# A minibinder against a peptidase M48 domain

The starting design was a 65-residue minibinder that laid two helices against its target, a peptidase M48 domain-containing protein from Bacteroidota. Every structure and binding outcome here was computed, and nothing was measured.

Target sequence: MIEILSSENTNELLTNSINRIEEKIDNNLTENSPIVISDLSNIKVLFPSSAIPNEFHFYSRILRNGFGITQPKNFRGGIRKHLIVINTKIIEKLNISESELDAIIAHELGHIFNEPNKDIPNFIEEQEFYADYFASSIGLKESLLSTIKKYLEQENAENSELFNLRISHLNKENSFENGNIRNL

Starting binder: MSEEISPEEYAEWLKSLILIVKKRAPEFGLSPEEKEEILKELKEELEKYSEYVPDYEDFMDYLES

Folding the sequences together gives this model.
Amino acid sequence: MIEILSSENTNELLTNSINRIEEKIDNNLTENSPIVISDLSNIKVLFPSSAIPNEFHFYSRILRNGFGITQPKNFRGGIRKHLIVINTKIIEKLNISESELDAIIAHELGHIFNEPNKDIPNFIEEQEFYADYFASSIGLKESLLSTIKKYLEQENAENSELFNLRISHLNKENSFENGNIRNL
Amino acid sequence: MSEEISPEEYAEWLKSLILIVKKRAPEFGLSPEEKEEILKELKEELEKYSEYVPDYEDFMDYLES
């Protein structure tokens, strides 16, 4: 079950995206661990009694121009929940479409659903590839590529090797005859 | 009872966040300078809780390798 903690306007946007995504996934993926999706601006308001000091400060610093972050098994009110924080300011700034938002959220969900395969994230590039693969597996490949393109078109965007590897990986999914992701 | 995070839990949250920033900084739009500044702040905050982190020296060594 996915819980949304956001303002009324952002709540509808995230709710509609979650509903579309849940139509495409196996219900078993969300049964075992609570997932909370929040917009960045609501972290401080919705968790005023949060026991995590500096949480809003660090997420705000980290997500200045990023779409979202996943922190698995984050502490929330005496129980552990997976937390996804979405930067709705950049969503608006870049005119992210509904399907692109779905791809952004699906990518972050992929960081959670990879947990059965890894207890500790030792291979971060592989975790990014898995998150991208998850979004692609539910039909959001082109939307995800579009988000990366929109991000990279920003005037001051950092063009990193990670983004180039993600694009190469996503573009070669249908041609994995070689079976080597790292040669992309 | 525990609506408040324990020091051990907070240190765990900091370690997780350090690793996420280290690997995903470009995805967040952080310049190399911003990345290092944020990592420094996170490491300084974690150090305040080092007595609650059994693997603190190993973790810090891993980050520097």

The binder's first helix set Trp13, Leu17, Ile20, Val21 and Phe28 along a hydrophobic surface formed by target Phe58, Tyr59, Ile62 and Ile69. Near that helix's end, Arg24 and Glu27 faced the target's acidic Glu108 and Glu128. The second helix lay beside target Phe58, Arg61 and Arg64. Each candidate made swaps in the current lead, the best binder so far, and only predicted improvements were carried forward.

## The acidic patch and its rim

The binder bearing glutamine in place of Glu4 and leucine in place of Glu27 was predicted to engage the target less tightly than the starting design. Leu27 escaped repulsion from target Glu108 and Glu128, but gave up a hydrogen bond to His107 and a salt bridge to Arg166. A hydrocarbon against Glu128 may have been a poor exchange, although the pose also shifted and Gln4 was not tested alone.

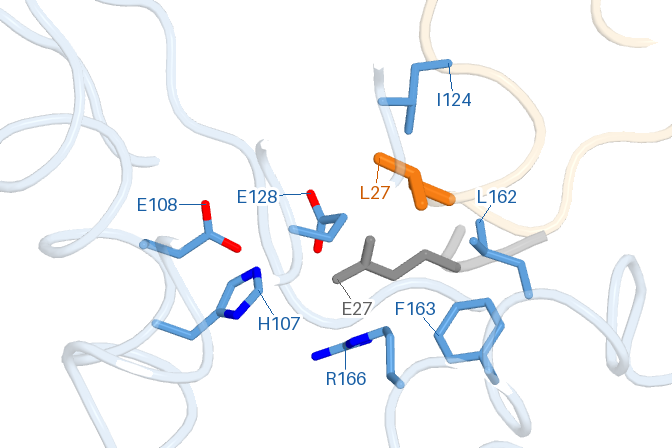
Leucine (orange) in place of Glu27 (gray), with target residues (blue) including Glu108, Glu128 and Arg166. Each close-up shows one of several predicted models, with close polar atoms joined by dashes; the text counts only contacts that most of the models share.

With aspartate in place of both Glu9 and Lys23, and serine in place of Glu27, predicted binding went up. In a shifted pose, Ser27 hydrogen-bonded to target Glu128, while both aspartates only grazed the target. A small neutral donor plausibly suited this acidic patch better than glutamate or leucine, though no swap was isolated. All three entered the current lead.

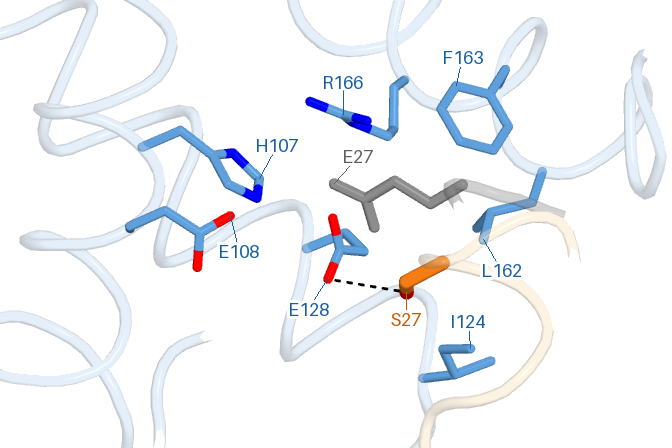
Serine in place of Glu27, near target His107, Glu108 and Glu128.

The form with leucine in place of Ile5 and tryptophan in place of Pro26 performed worse in the modelling than the current lead. Trp26 touched much more of the target, but hydrogen bonds from binder Arg24 to target His111 and binder Ser27 to target Glu128 disappeared. The large ring may have displaced its polar neighbours. Leu5 also lost target Ile52.

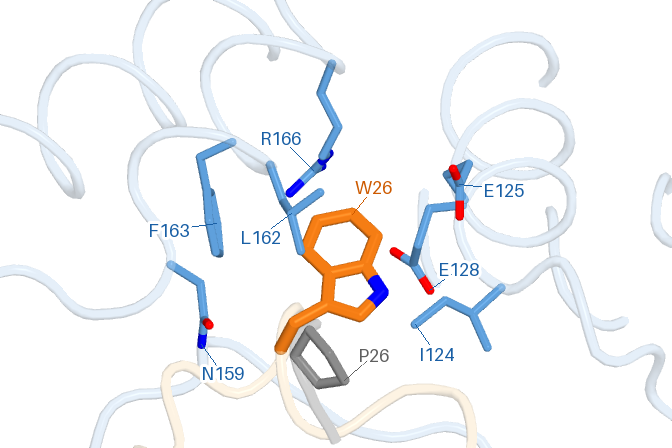
Tryptophan in place of Pro26, among target Ile124, Leu162 and Phe163.

## The hydrophobic face and flanking loops

For proline in place of Ile5, glycine in place of Glu37 and tyrosine in place of Leu42, the computed result was a loss relative to the current lead. Gly37 surrendered a salt bridge to target Arg61, and binder Trp13 lost its hydrogen bonds to target Tyr59 and Gln71. Glycine's tendency to loosen helices may also have contributed.

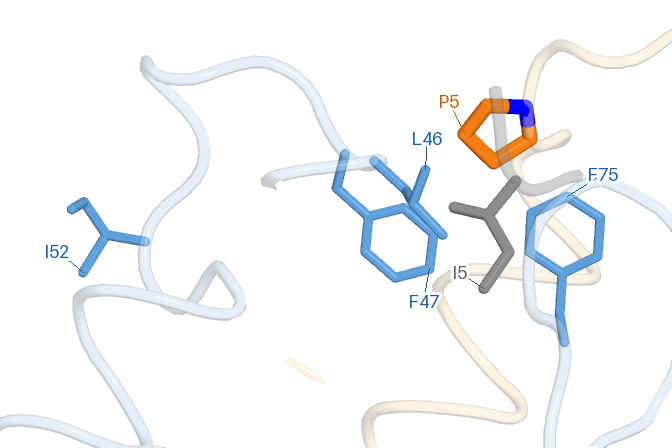
Proline in place of Ile5, near target Phe47, Ile52 and Phe75.

With lysine in place of Ile20 and glutamate in place of both Pro26 and Ser31, the modelled complex was about equally stable. Lys20 kept packing against target Ile69 and added hydrogen bonds to Gln71 and the Thr70 backbone, while Glu26 bonded to the target backbone at Glu161 and Leu162. Binder Trp13 and Ser27 each lost a hydrogen bond, perhaps cancelling those gains. The current lead stood.

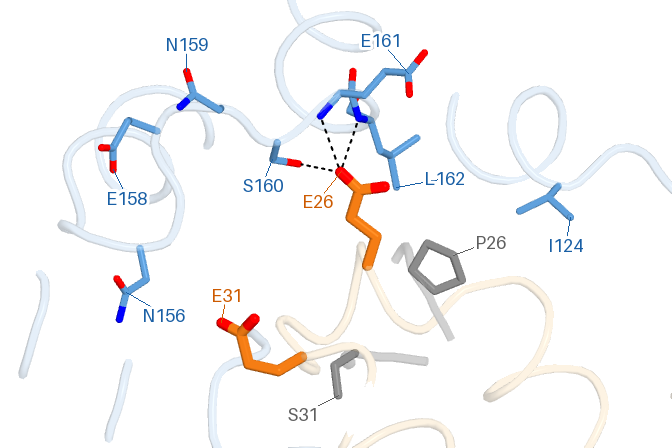
Glutamate in place of Pro26 and Ser31, near target Asn156, Glu161 and Leu162.

The binder bearing isoleucine in place of Ser6 was predicted to engage the target more tightly than the current lead, and replaced it. Neither loop residue made a lasting target contact. Binder Asp9 gained a hydrogen bond to the backbone of target Gly77, suggesting an indirect effect that the contacts left unexplained.

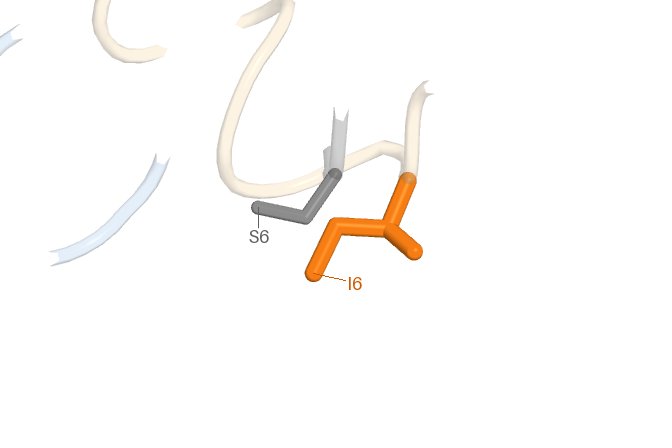
Isoleucine in place of Ser6, with no target residue near enough to draw.

With arginine in place of Leu14, glutamate in place of Ala25 and aspartate in place of Glu41, predicted binding fell sharply. Arg14 gained a salt bridge to target Glu55 and Glu25 a hydrogen bond to target Asn159, but the shorter Asp41 lost the bond to target His57. Placing arginine's charge beside target Phe58 may also have been costly.

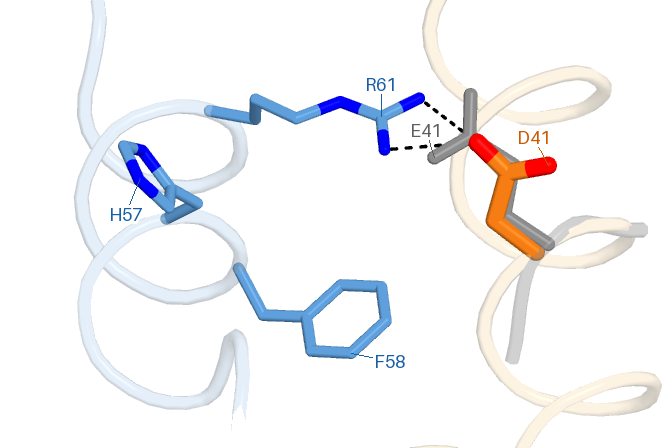
Aspartate in place of Glu41, beside target His57, Phe58 and Arg61.

The form with asparagine in place of Ile20 and aspartate in place of Ile38 was predicted to perform worse than the current lead. Asn20 bonded to the backbone of target Thr70, and Asp38 formed salt bridges with target Arg61 and Arg64 while losing Ile62. Polar groups must shed water to pair, so these bonds may not have repaid the lost hydrophobic packing.

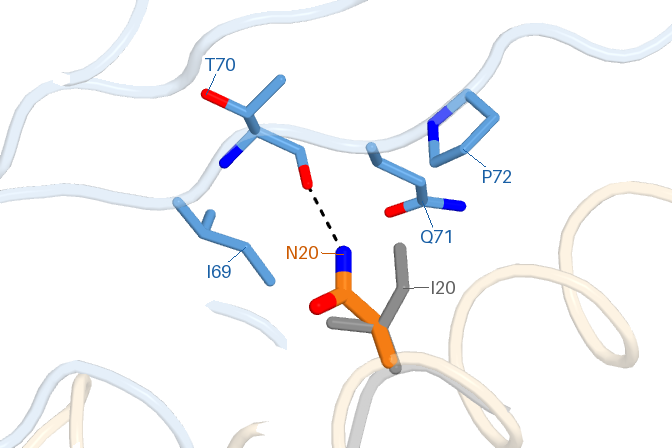
Asparagine in place of Ile20, beside target Ile69, Thr70 and Gln71.

## The first helix and its two ends

For histidine in place of Arg24, valine in place of Phe28 and isoleucine in place of Leu42, the computed result was a large loss. His24 kept a hydrogen bond to target Gln127 but lost His111 and Glu128. Val28 lost packing against target Ile62 and a backbone bond to Gly66, whereas Ile42 still met target Phe58. Binder Leu17 also left Ile62, so poorer coverage of that target residue may have mattered.

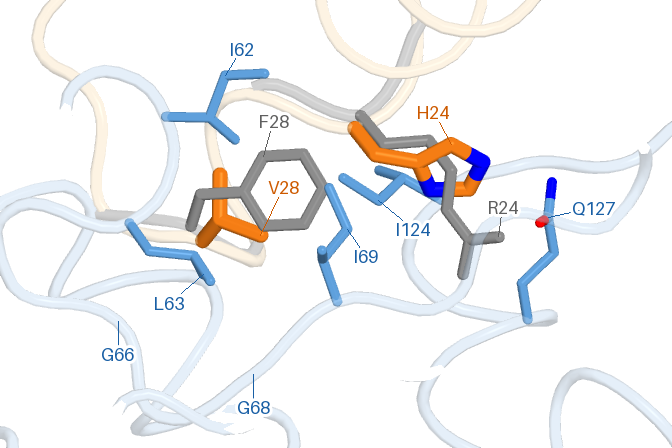
Valine in place of Phe28 and histidine in place of Arg24, near target Ile62, Ile69 and Gln127.

With aspartate in place of Glu3 and phenylalanine in place of Leu30, the modelled complex was far less stable. Position 3 remained peripheral. Phe30 still met target Ile62, but backbone hydrogen bonds from binder positions 26 and 30 to target Asn159 vanished. The bulkier ring may have distorted the loop between the helices.

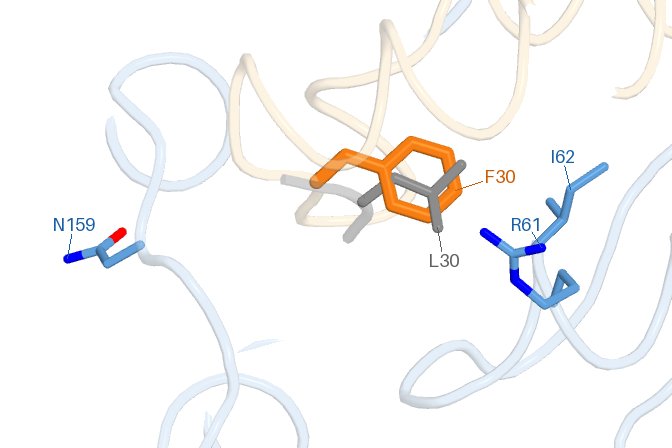
Phenylalanine in place of Leu30, near target Arg61, Ile62 and Asn159.

The binder bearing isoleucine in place of Tyr10 and leucine in place of Trp13 was expected to hold the target less tightly than the current lead. Tyr10 had contacted target Ile52 and Asn54, while Trp13 had covered target Phe58 and hydrogen-bonded to Tyr59 and Gln71. The smaller replacements lost most of this packing and offered no side-chain hydrogen bonds, a likely reason for the decline.

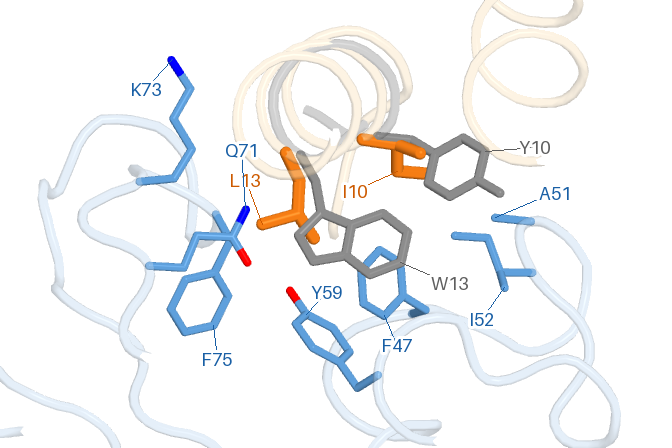
Leucine in place of Trp13 and isoleucine in place of Tyr10, near target Ile52, Tyr59 and Gln71.

With proline in place of Ser2 and glutamine in place of Arg24, predicted binding stayed roughly put, and neither swap was kept. Pro2 lost touch with target Ser49. Gln24 retained the bond to target Gln127 while losing His111 and the Glu128 salt bridge. Histidine had lost the same contacts, so their absence alone probably did not explain that earlier candidate's large drop.

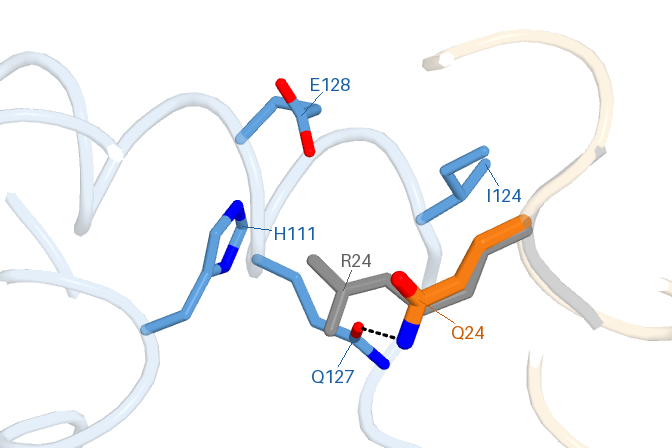
Glutamine in place of Arg24, near target His111, Gln127 and Glu128.

The form with aspartate in place of Glu4 was predicted to perform on a par with the current lead, which stayed. Both acids merely brushed the target loop spanning Ser49 to Ala51, where side-chain length apparently mattered little.

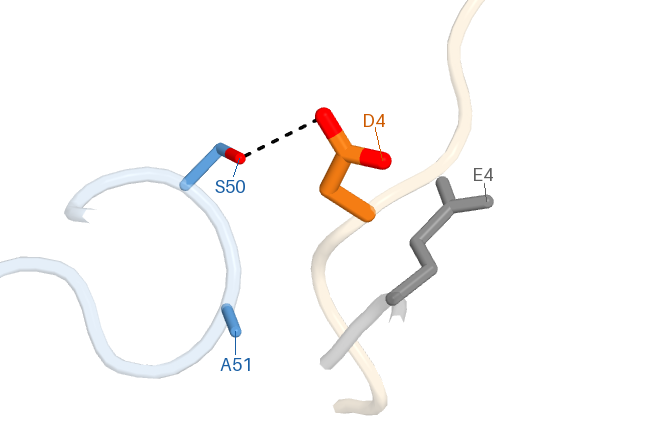
Aspartate in place of Glu4, near target Ser50 and Ala51, with the old binder laid onto the new pose.

## The second helix

For lysine in place of Glu34 and methionine in place of Leu42, the computed result was a gain over the current lead. Glu34 had paired with target Arg64; Lys34 instead formed a salt bridge with target Glu158, despite remaining near the arginine's positive charge. Met42 kept leucine's contact with target Phe58. Either the new pairing or methionine's flexibility could have helped, and both swaps were carried forward.

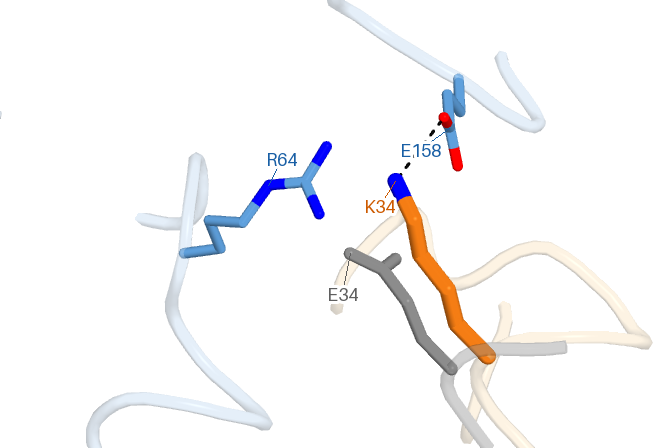
Lysine in place of Glu34, with target Arg64 and Glu158.

With glutamine in place of Ile38, the modelled complex was far less stable. Gln38 still rested against target Arg61 but lost Ile62, and more distant hydrogen bonds from binder Asp9 and Tyr10 disappeared. Aspartate here had also lost Ile62, and this single swap strengthened the inference that the position needed a hydrophobic side chain.

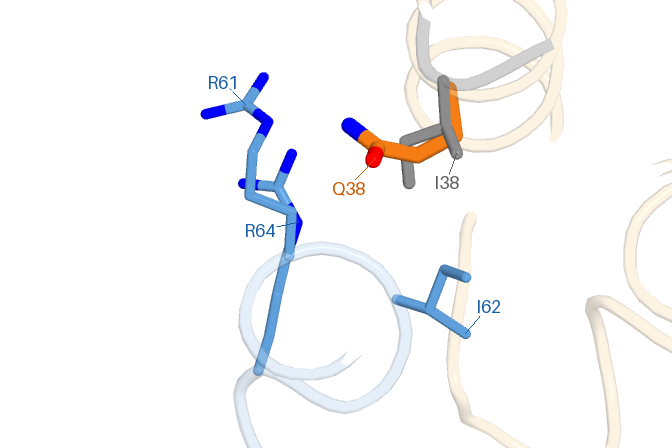
Glutamine in place of Ile38, beside target Arg61, Ile62 and Arg64.

## Packing along the first helix

The binder bearing isoleucine in place of Leu17 was predicted to engage the target less tightly than the current lead. Ile17 kept target Tyr59 and Ile62 but no longer reached Gln71. Isoleucine is leucine's size but branches closer to the backbone, so shape probably made the difference.

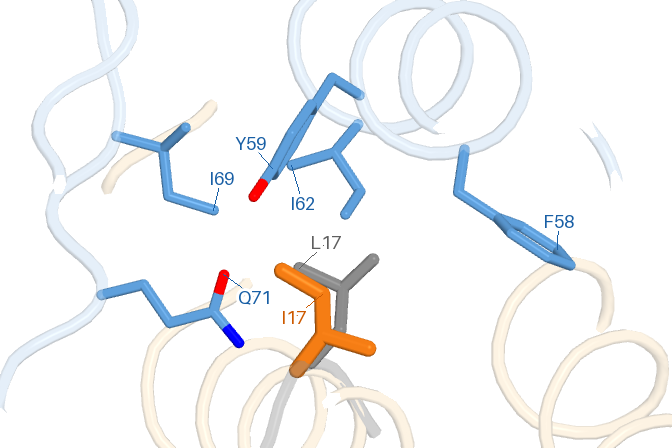
Isoleucine in place of Leu17, among target Tyr59, Ile62 and Gln71.

With serine in place of Pro26, predicted binding went down. Proline had nestled against target Ile124 and Leu162, whereas serine reached only Leu162. Lost packing may have contributed, although the earlier Glu26 candidate had also lost Ile124 and held level, perhaps helped by its new hydrogen bonds.

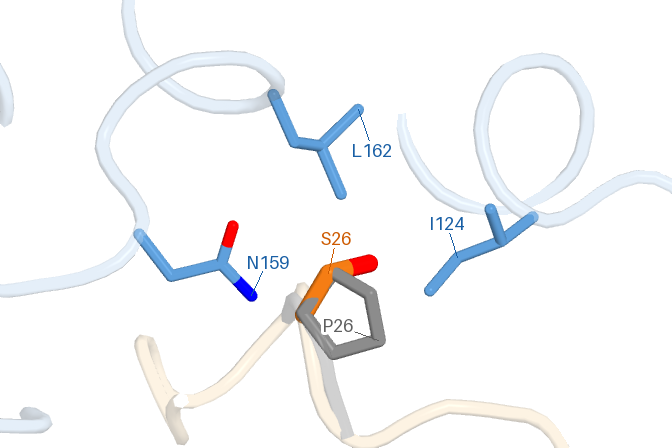
Serine in place of Pro26, near target Ile124, Asn159 and Leu162.

## The whole interface

The best design carried aspartate in place of Glu9 and Lys23, serine in place of Glu27, isoleucine in place of Ser6, lysine in place of Glu34 and methionine in place of Leu42. Its interface was confidently modelled, and it was predicted to bind far better than the start.

Final binder: MSEEIIPEDYAEWLKSLILIVKDRAPSFGLSPEKKEEILKEMKEELEKYSEYVPDYEDFMDYLES

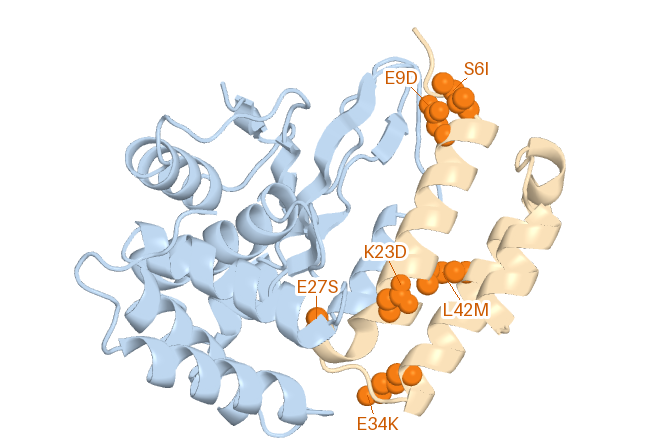
The final complex, with the target pale blue, the binder pale orange and side chains that differ from the start as orange spheres.

The predictions favored a closely fitted hydrophobic face over target Phe58, Tyr59, Ile62 and Ile69. Single swaps supported binder Leu17 and Ile38, along with Pro26 at the rim. Combined swaps pointed less directly to Leu30 and the aromatic Tyr10, Trp13 and Phe28.

Around that core, the favored binders offered a small hydrogen-bond donor at position 27 for target Glu128, glutamates at 37 and 41 for target Arg61, and lysine at 34 for target Glu158, though none was tested alone. Binder Ile6 helped without steady contact, and Arg24's charge appeared dispensable. The predictions argued against polar residues at 38, bulky rings at 26 or 30, and trading hydrophobic cover of target Ile62 for extra salt bridges.